The target is the DNA/RNA-binding protein Alba-like domain-containing protein from Acidilobus.

Target sequence: MESRSRINVTSSSSAEDYALQAILEFNKGFKQVELYADSDDACKLVDVYLIMKQRMGEALRVVSADVGSSRPRGRNAGYLSIIIERLA

Starting nanobody (VHH), numbered sequentially along the chain: EVQLVESGGGLVQPGGSLTLSCAASGFTFSTYIMAWYRQAPGKKRELVAGVSLGGYTRYMDSVKGRFTISRDNAKNSVYLQMNSLRAEDTAVYYCAATSLSNGYIEYWGQGTLVTVSS

Co-folded model of the target and the binder:
Amino acid sequence: MESRSRINVTSSSSAEDYALQAILEFNKGFKQVELYADSDDACKLVDVYLIMKQRMGEALRVVSADVGSSRPRGRNAGYLSIIIERLA
Amino acid sequence: EVQLVESGGGLVQPGGSLTLSCAASGFTFSTYIMAWYRQAPGKKRELVAGVSLGGYTRYMDSVKGRFTISRDNAKNSVYLQMNSLRAEDTAVYYCAATSLSNGYIEYWGQGTLVTVSS
Repeated sequence: MESRSRINVTSSSSAEDYALQAILEFNKGFKQVELYADSDDACKLVDVYLIMKQRMGEALRVVSADVGSSRPRGRNAGYLSIIIERLA
Repeated sequence: EVQLVESGGGLVQPGGSLTLSCAASGFTFSTYIMAWYRQAPGKKRELVAGVSLGGYTRYMDSVKGRFTISRDNAKNSVYLQMNSLRAEDTAVYYCAATSLSNGYIEYWGQGTLVTVSS
């Protein structure tokens, strides 16, 4: 059974720290990692992905990316989600 | 030849402290994420702590506040300071190097035994 770990990207840590967390989640045995952020932190989420992609190239695959609303009526209440996996 | 050589393991009483060291050679240490894993008899090997190139650290929940991982790129070494040791910390501790280029652990050390016994 495949498993996915979710990392909430926020202002509390740097993009490099979240990139470390993602690698360590893979090394715990999760096959997929979801990077999730509210719209306020979406740019940092993109930075996390780009750090990892620059390092890993074709060894990093985007399973899916999604944008949407976390609140129907909230201003700037969107989200960004990128699900990644490492290839062999 | 790549080597990761752990040292500093031993017998310690509960509440005691130990410092583990891992000396690396044969690869470009500064480009790897370094981590400590442990394996108790009959259990799966588990992540204890990891440290990035820039010094960012992550810990498993049960060791937060008690263990500190660090690295010294000039000495090609990674350390694990273990304080307030408990019987549950008894395990063989392994140093591991994760390649940034693919995200997989590429090298393992041979392990050093830590025994916490009352």

All structures and binding outcomes described here are computed, and none comes from an experiment.

## Mutant 1: N102G/I105V

The starting nanobody serves as the first reference, and N102G/I105V alters its CDR3 loop. Asn102 grazes the target's Met56, Ala59 and Arg86, while Ile105 rests against target Asn27. Predicted affinity is far lower, and the pair is dropped. The mutant has no reliable bound model. A more flexible loop or a smaller contact with Asn27 could be responsible, but this comparison cannot separate them.

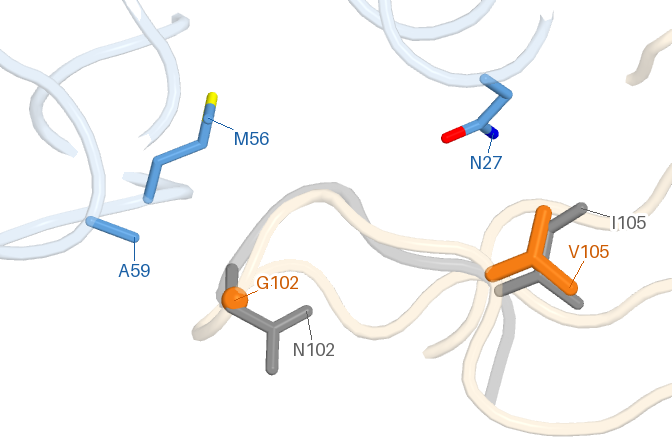
N102G/I105V near target Asn27, Met56 and Ala59, with old side chains in gray, new ones in orange and target residues in blue. Each close-up shows one of several predicted models, with close polar atoms joined by dashes; the text goes by what most predictions agree on, which may be fewer bonds.

## Mutant 2: T57V

In CDR2, T57V replaces a threonine that only brushes target Asp17 and Leu20. The mutation is predicted to be neutral, so the reference stands. Valine makes the same marginal contacts, which suggests that the threonine hydroxyl contributes little.

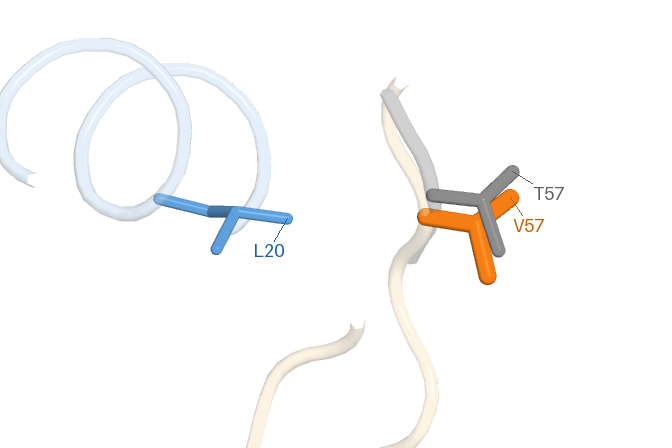
T57V beside target Leu20.

## Mutant 3: Y56R

Y56R changes a CDR2 tyrosine that hydrogen-bonds to target Ser14 and lies against Ser14, Glu16 and Asp17. It is expected to hurt and is not kept. Arginine still contacts both acidic residues, but the bond to Ser14 disappears, as does the salt bridge from binder Arg58 to target Asp17. A positive charge may look suited to this acidic patch, yet it probably disturbs the arginine already there.

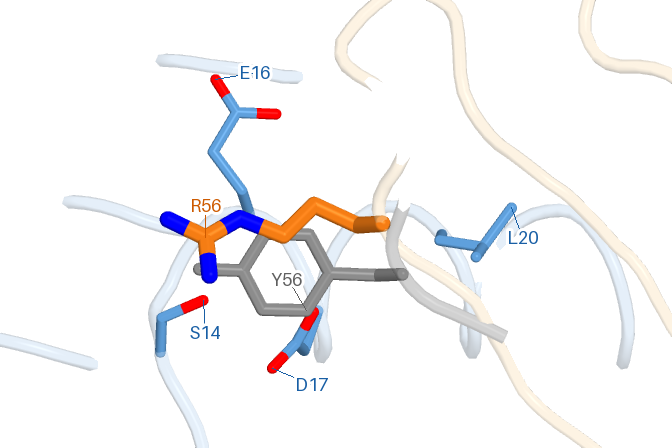
Y56R with target Ser14, Glu16, Asp17 and Leu20.

## Mutant 4: G50Y/Y56D

G50Y/Y56D replaces the same tyrosine and also CDR2 Gly50, which lightly touches target Leu20 and Leu24. The calculation strongly disfavors the pair, and the reference is unchanged. No dependable pose emerges. Aspartate may be repelled by target Glu16 and Asp17, or a ring at position 50 may lack room.

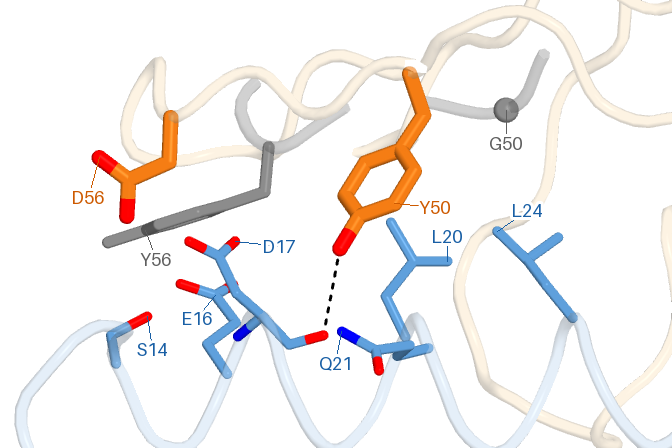
G50Y/Y56D with target Ser14, Glu16, Asp17, Leu20, Gln21 and Leu24.

## Mutant 5: I33R

I33R puts arginine in CDR1, where Ile33 sits against Leu20 and Ile23 of a target helix. This is predicted to be highly deleterious, so isoleucine stays. The mutant cannot be placed on the target with confidence, plausibly because a long, charged side chain is costly to bury against a hydrophobic patch.

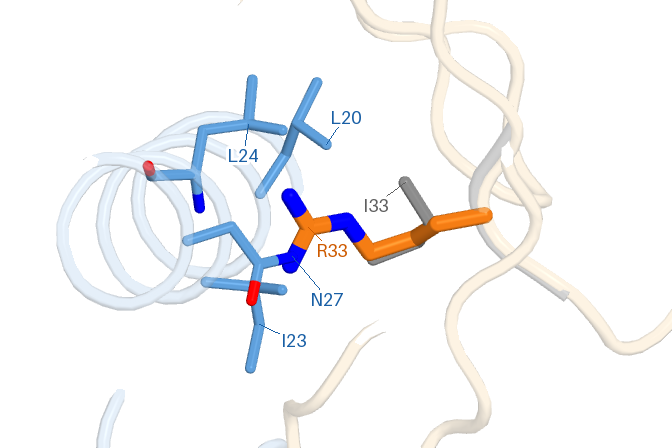
I33R laid onto the reference pose, near target Leu20, Ile23, Leu24 and Asn27.

## Mutant 6: L100I/I105T

L100I/I105T alters two CDR3 contacts, Leu100 with target Arg55 and Ile105 with target Asn27. Predicted affinity is much lower, and neither mutation is retained. Ile100 still meets Arg55, and Thr105 trades packing for a hydrogen bond to Asn27. These contacts do not readily explain so large a loss, although altered branching at 100 or reduced nonpolar surface at 105 may contribute.

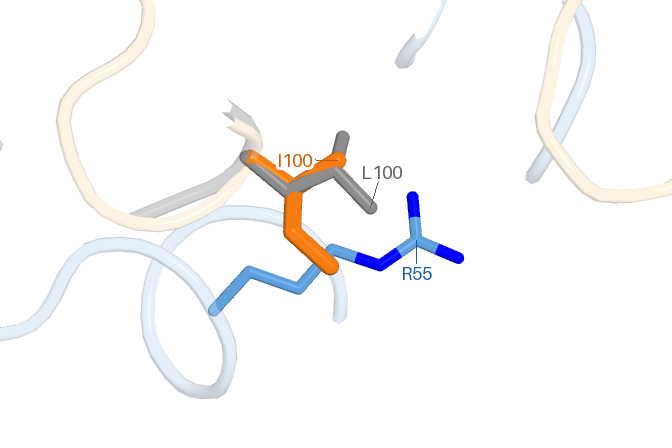
L100I beside target Arg55.

## Mutant 7: L53I

L53I changes a CDR2 leucine that has no consistent contact with the target. The mutation is favored by the calculation, and this mutant becomes the reference. Ile53 just reaches target Glu16 and Arg55. Such faint contacts explain little, and the β-branched side chain may instead help to position the loop.

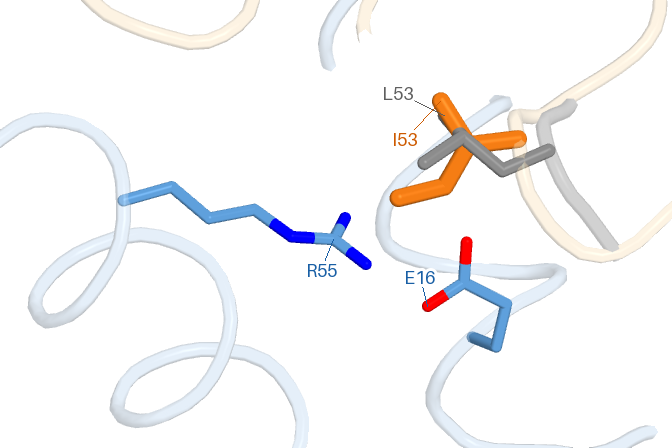
L53I with target Glu16 and Arg55.

## Mutant 8: G54K/Y104W

G54K/Y104W spans two loops. Gly54 in CDR2 grazes target Glu16, and Tyr104 in CDR3 lies against the target's terminal Arg86, Leu87 and Ala88. The pair is expected to help, and both mutations join L53I in the reference. Lys54 packs against Glu16 and forms a salt bridge with it, though it also approaches the positive charge of target Arg55. Trp104 contacts Arg86 and Ala88 and hydrogen-bonds to the Leu87 backbone. Either set of contacts could account for the gain.

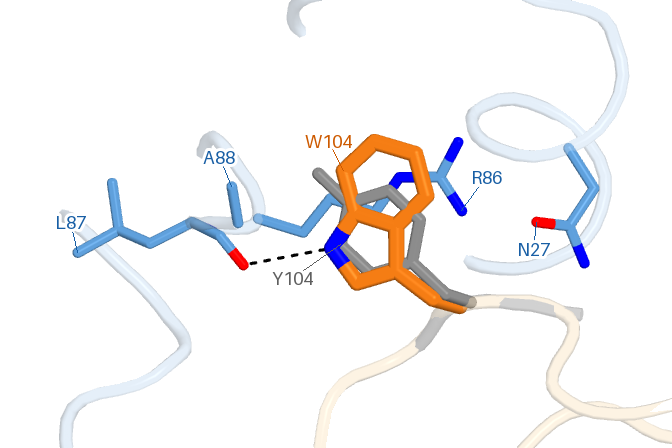
Y104W with target Asn27, Arg86, Leu87 and Ala88.

## Mutant 9: I53V/G103E

I53V/G103E shortens Ile53, now in light contact with target Arg55, and replaces CDR3 Gly103, whose backbone hydrogen-bonds to target Arg86. Predicted affinity falls steeply, and the pair is discarded. There is no trustworthy pose to inspect. Glutamate may crowd a site that needs glycine, but a contribution from Val53 cannot be excluded.

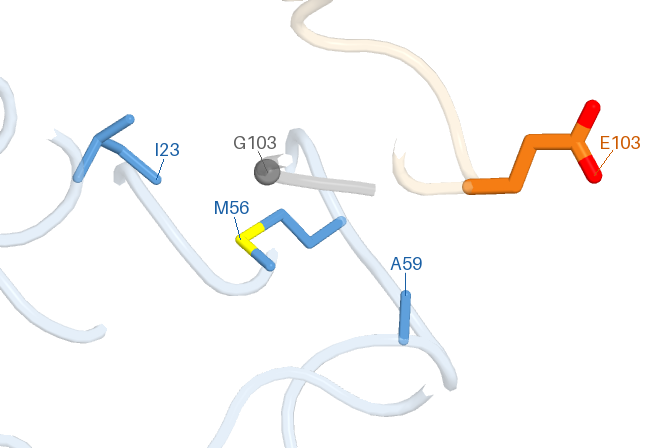
G103E laid onto the reference pose, near target Ile23, Met56 and Ala59.

## Mutant 10: I105N

I105N substitutes a polar amide for the isoleucine resting on target Asn27. It is expected to hurt badly, so the reference keeps Ile105. No convincing complex is obtained. Although two asparagines can hydrogen-bond, this position seems to need nonpolar packing or β-branching more.

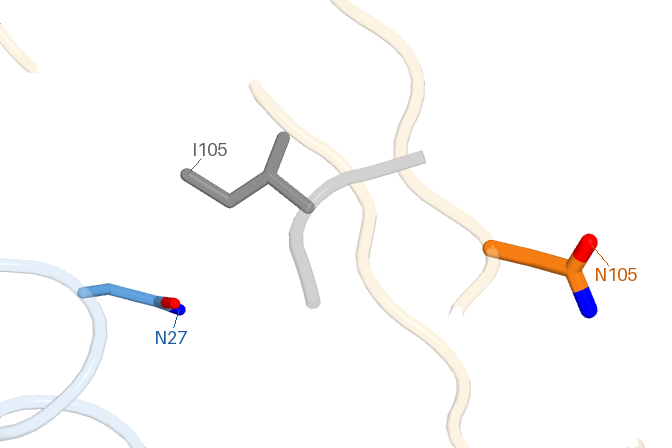
I105N laid onto the reference pose beside target Asn27.

## Mutant 11: T98I

T98I replaces a CDR3 threonine that contacts target Ile23 and hydrogen-bonds to target Asn27. The mutation is predicted to be beneficial and is carried into the reference. Ile98 packs against Asn27, and new hydrogen bonds appear from the binder's framework Tyr37 to the Asn27 backbone and from the binder's Gly103 backbone to Asn27. Giving up the threonine's bond apparently lets Asn27 settle among other partners.

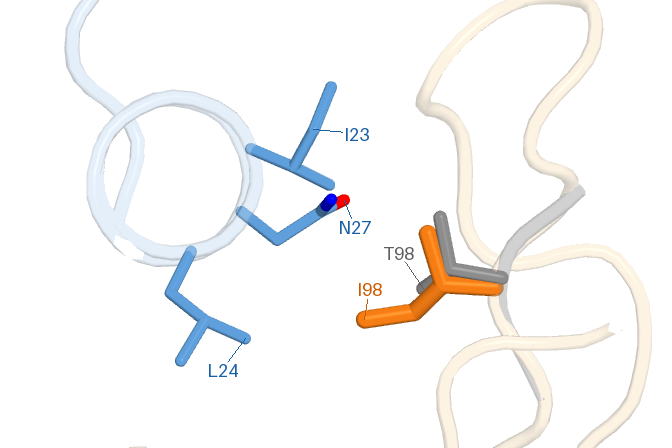
T98I with target Ile23, Leu24 and Asn27.

## Mutant 12: S101G

S101G removes a CDR3 side chain that skims target Arg55, Met56 and Ala59. Predicted affinity is essentially unchanged, and the reference retains serine. Glycine stays loosely in touch with the same residues, so the serine side chain appears dispensable.

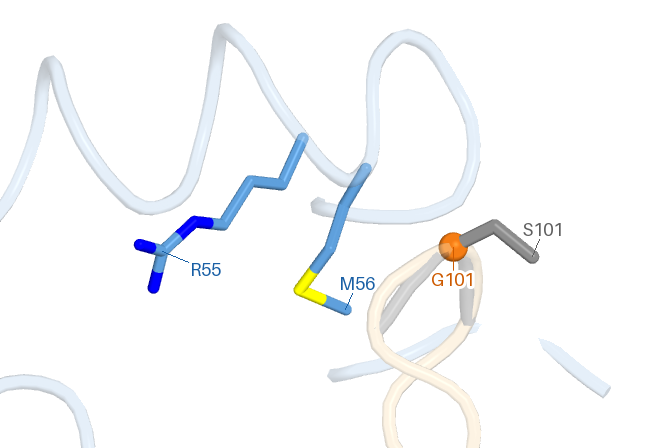
S101G near target Arg55 and Met56.

## Mutant 13: I105N

I105N is now made in the reference containing Ile98, where Ile105 both packs against target Asn27 and hydrogen-bonds to it through the backbone. The mutation is again strongly disfavored by the calculation and is set aside. Once more the pose is uncertain, suggesting that the added bonds around Asn27 cannot compensate for this substitution.

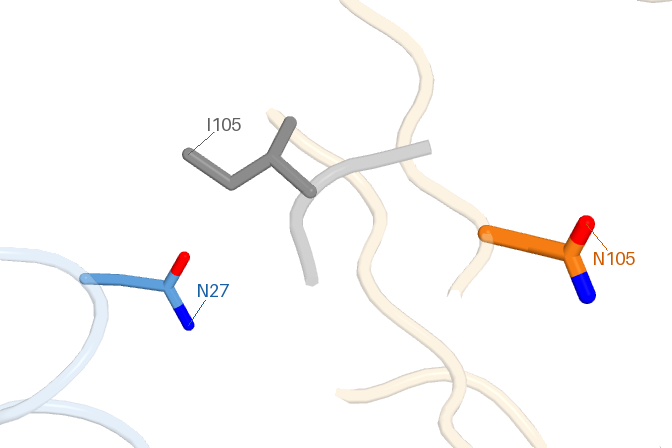
I105N laid onto the pose of the current reference, beside target Asn27.

## Mutant 14: K54Y

K54Y replaces the CDR2 lysine, which in this reference lies against target Glu16 and near target Arg55, without the earlier salt bridge. The exchange is predicted to be neutral, and lysine remains. Tyrosine also rests on Glu16, so contact with that residue may matter more than charge.

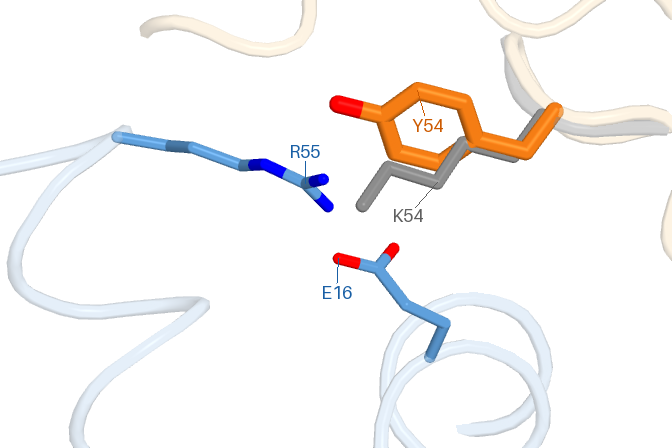
K54Y with target Glu16 and Arg55.

## Mutant 15: I105V

I105V trims one carbon from the CDR3 isoleucine that engages target Asn27 through side chain and backbone. The calculation shows no clear preference, leaving the reference as it is. Valine only grazes Asn27, and binder Lys54 is no longer close to target Arg55. A smaller nonpolar, β-branched residue thus seems acceptable. This points to N102G, or the combination, as the problem in mutant 1, although the reference has changed since then.

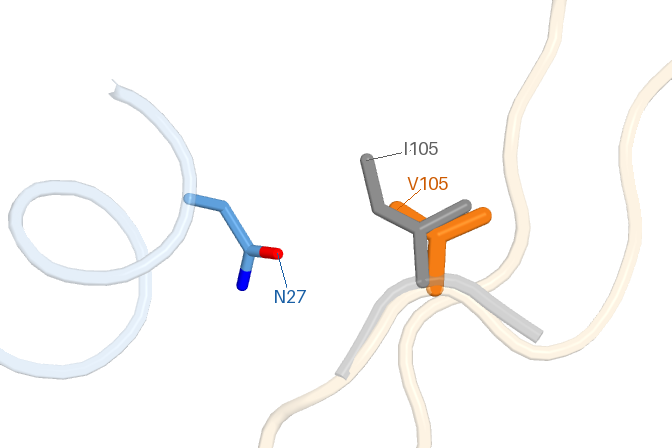
I105V beside target Asn27.

## Mutant 16: W104Y

W104Y restores the original CDR3 tyrosine where tryptophan contacts target Arg86 and Ala88 and bonds to the Leu87 backbone. Predicted affinity is about the same, and Trp104 stays. Tyrosine loses the hydrogen bond but lies against all three residues, so either ring appears adequate. By inference, G54K may have supplied more of the gain in mutant 8, though it is not tested alone.

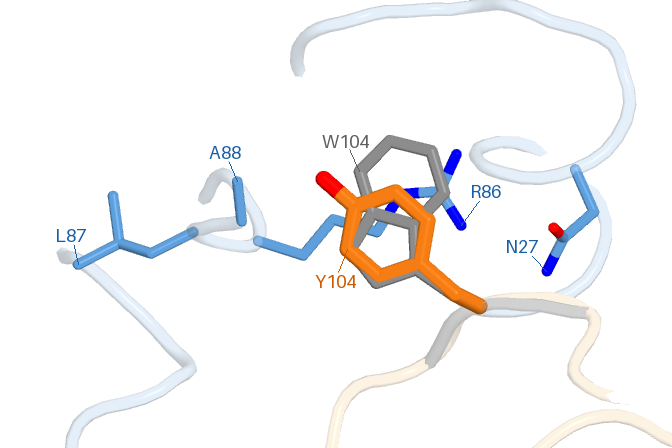
W104Y with target Asn27, Arg86, Leu87 and Ala88.

## Mutant 17: T57S

T57S removes a methyl group from the CDR2 threonine bordering target Asp17 and Leu20. It is expected neither to help nor to hurt, and is not adopted. Serine keeps those slight contacts, while binder Lys54 and target Arg55 move apart. Together with T57V, this suggests that position 57 accepts various small side chains.

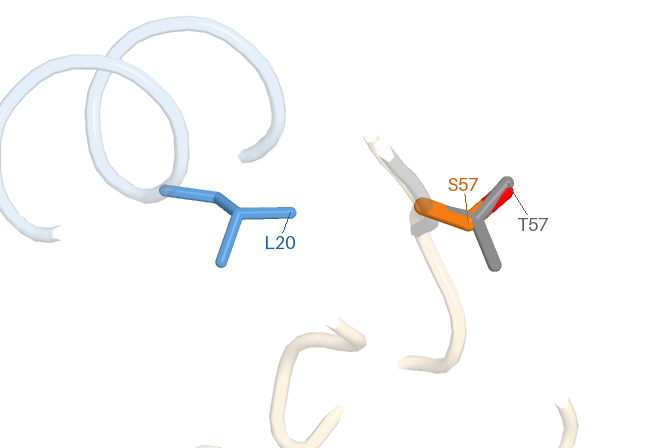
T57S beside target Leu20.

## Mutant 18: G103N

G103N adds a side chain to the CDR3 glycine whose backbone now hydrogen-bonds to both target Asn27 and Arg86. The mutation is predicted to be severely deleterious, and glycine is kept. As with the mutant containing G103E, no reliable pose is found. The loop probably needs glycine's small size or unusual backbone angles to make these bonds.

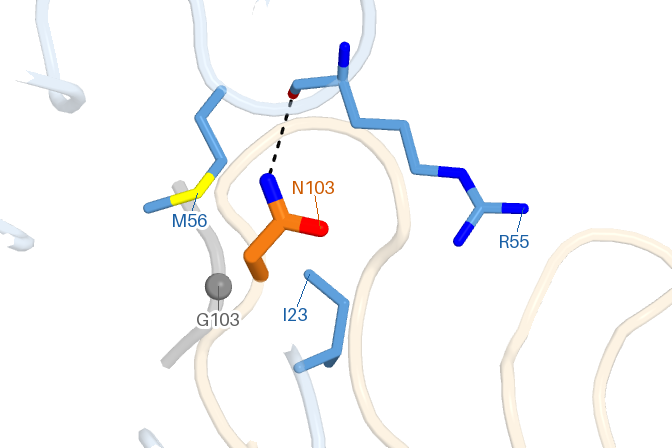
G103N near target Ile23, Arg55 and Met56.

## The final design and what the target favors

The best design is mutant 11, which carries L53I/G54K/T98I/Y104W. Its predicted affinity is far higher than that of the starting nanobody, and its interface is modelled with confidence.

Final sequence: EVQLVESGGGLVQPGGSLTLSCAASGFTFSTYIMAWYRQAPGKKRELVAGVSIKGYTRYMDSVKGRFTISRDNAKNSVYLQMNSLRAEDTAVYYCAAISLSNGWIEYWGQGTLVTVSS

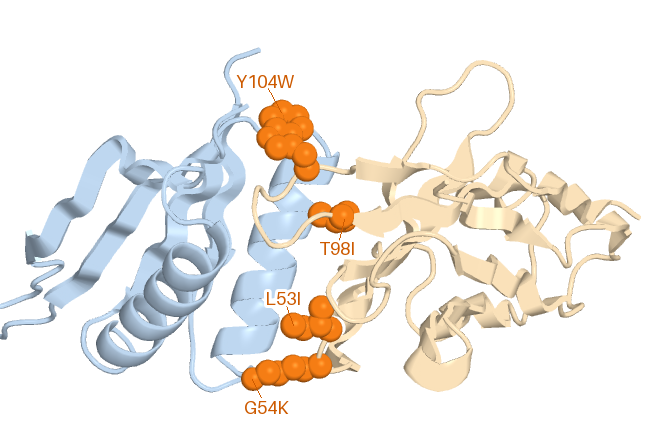
The final complex, with the target in pale blue, the binder in pale orange and side chains that differ from the start as orange spheres.

The predictions favor a binder that covers the target's helical Leu20, Ile23 and Leu24 with nonpolar side chains, here Ile33 and framework Leu47, supported by Ser52. At the neighboring polar patch, binder Tyr56 bonds to Ser14, and binder Arg58 to Asp17 and Gln21. Either lysine or tyrosine at 54 can cover target Glu16, and isoleucine is preferred to leucine at 53.

Around target Asn27, the predictions favor isoleucine at 98 and isoleucine or valine at 105, with hydrogen bonds supplied by binder Tyr37 and the CDR3 backbone. They also favor glycine at 103 and accept either tryptophan or tyrosine at 104 against the target's last three residues, while binder Leu100 lies along target Arg55. Positions 57 and 101 tolerate the small substitutions tried.

The changes to avoid, on these calculations, are arginine at 33, a charged replacement for Tyr56, a side chain at 103 and a polar residue at 105.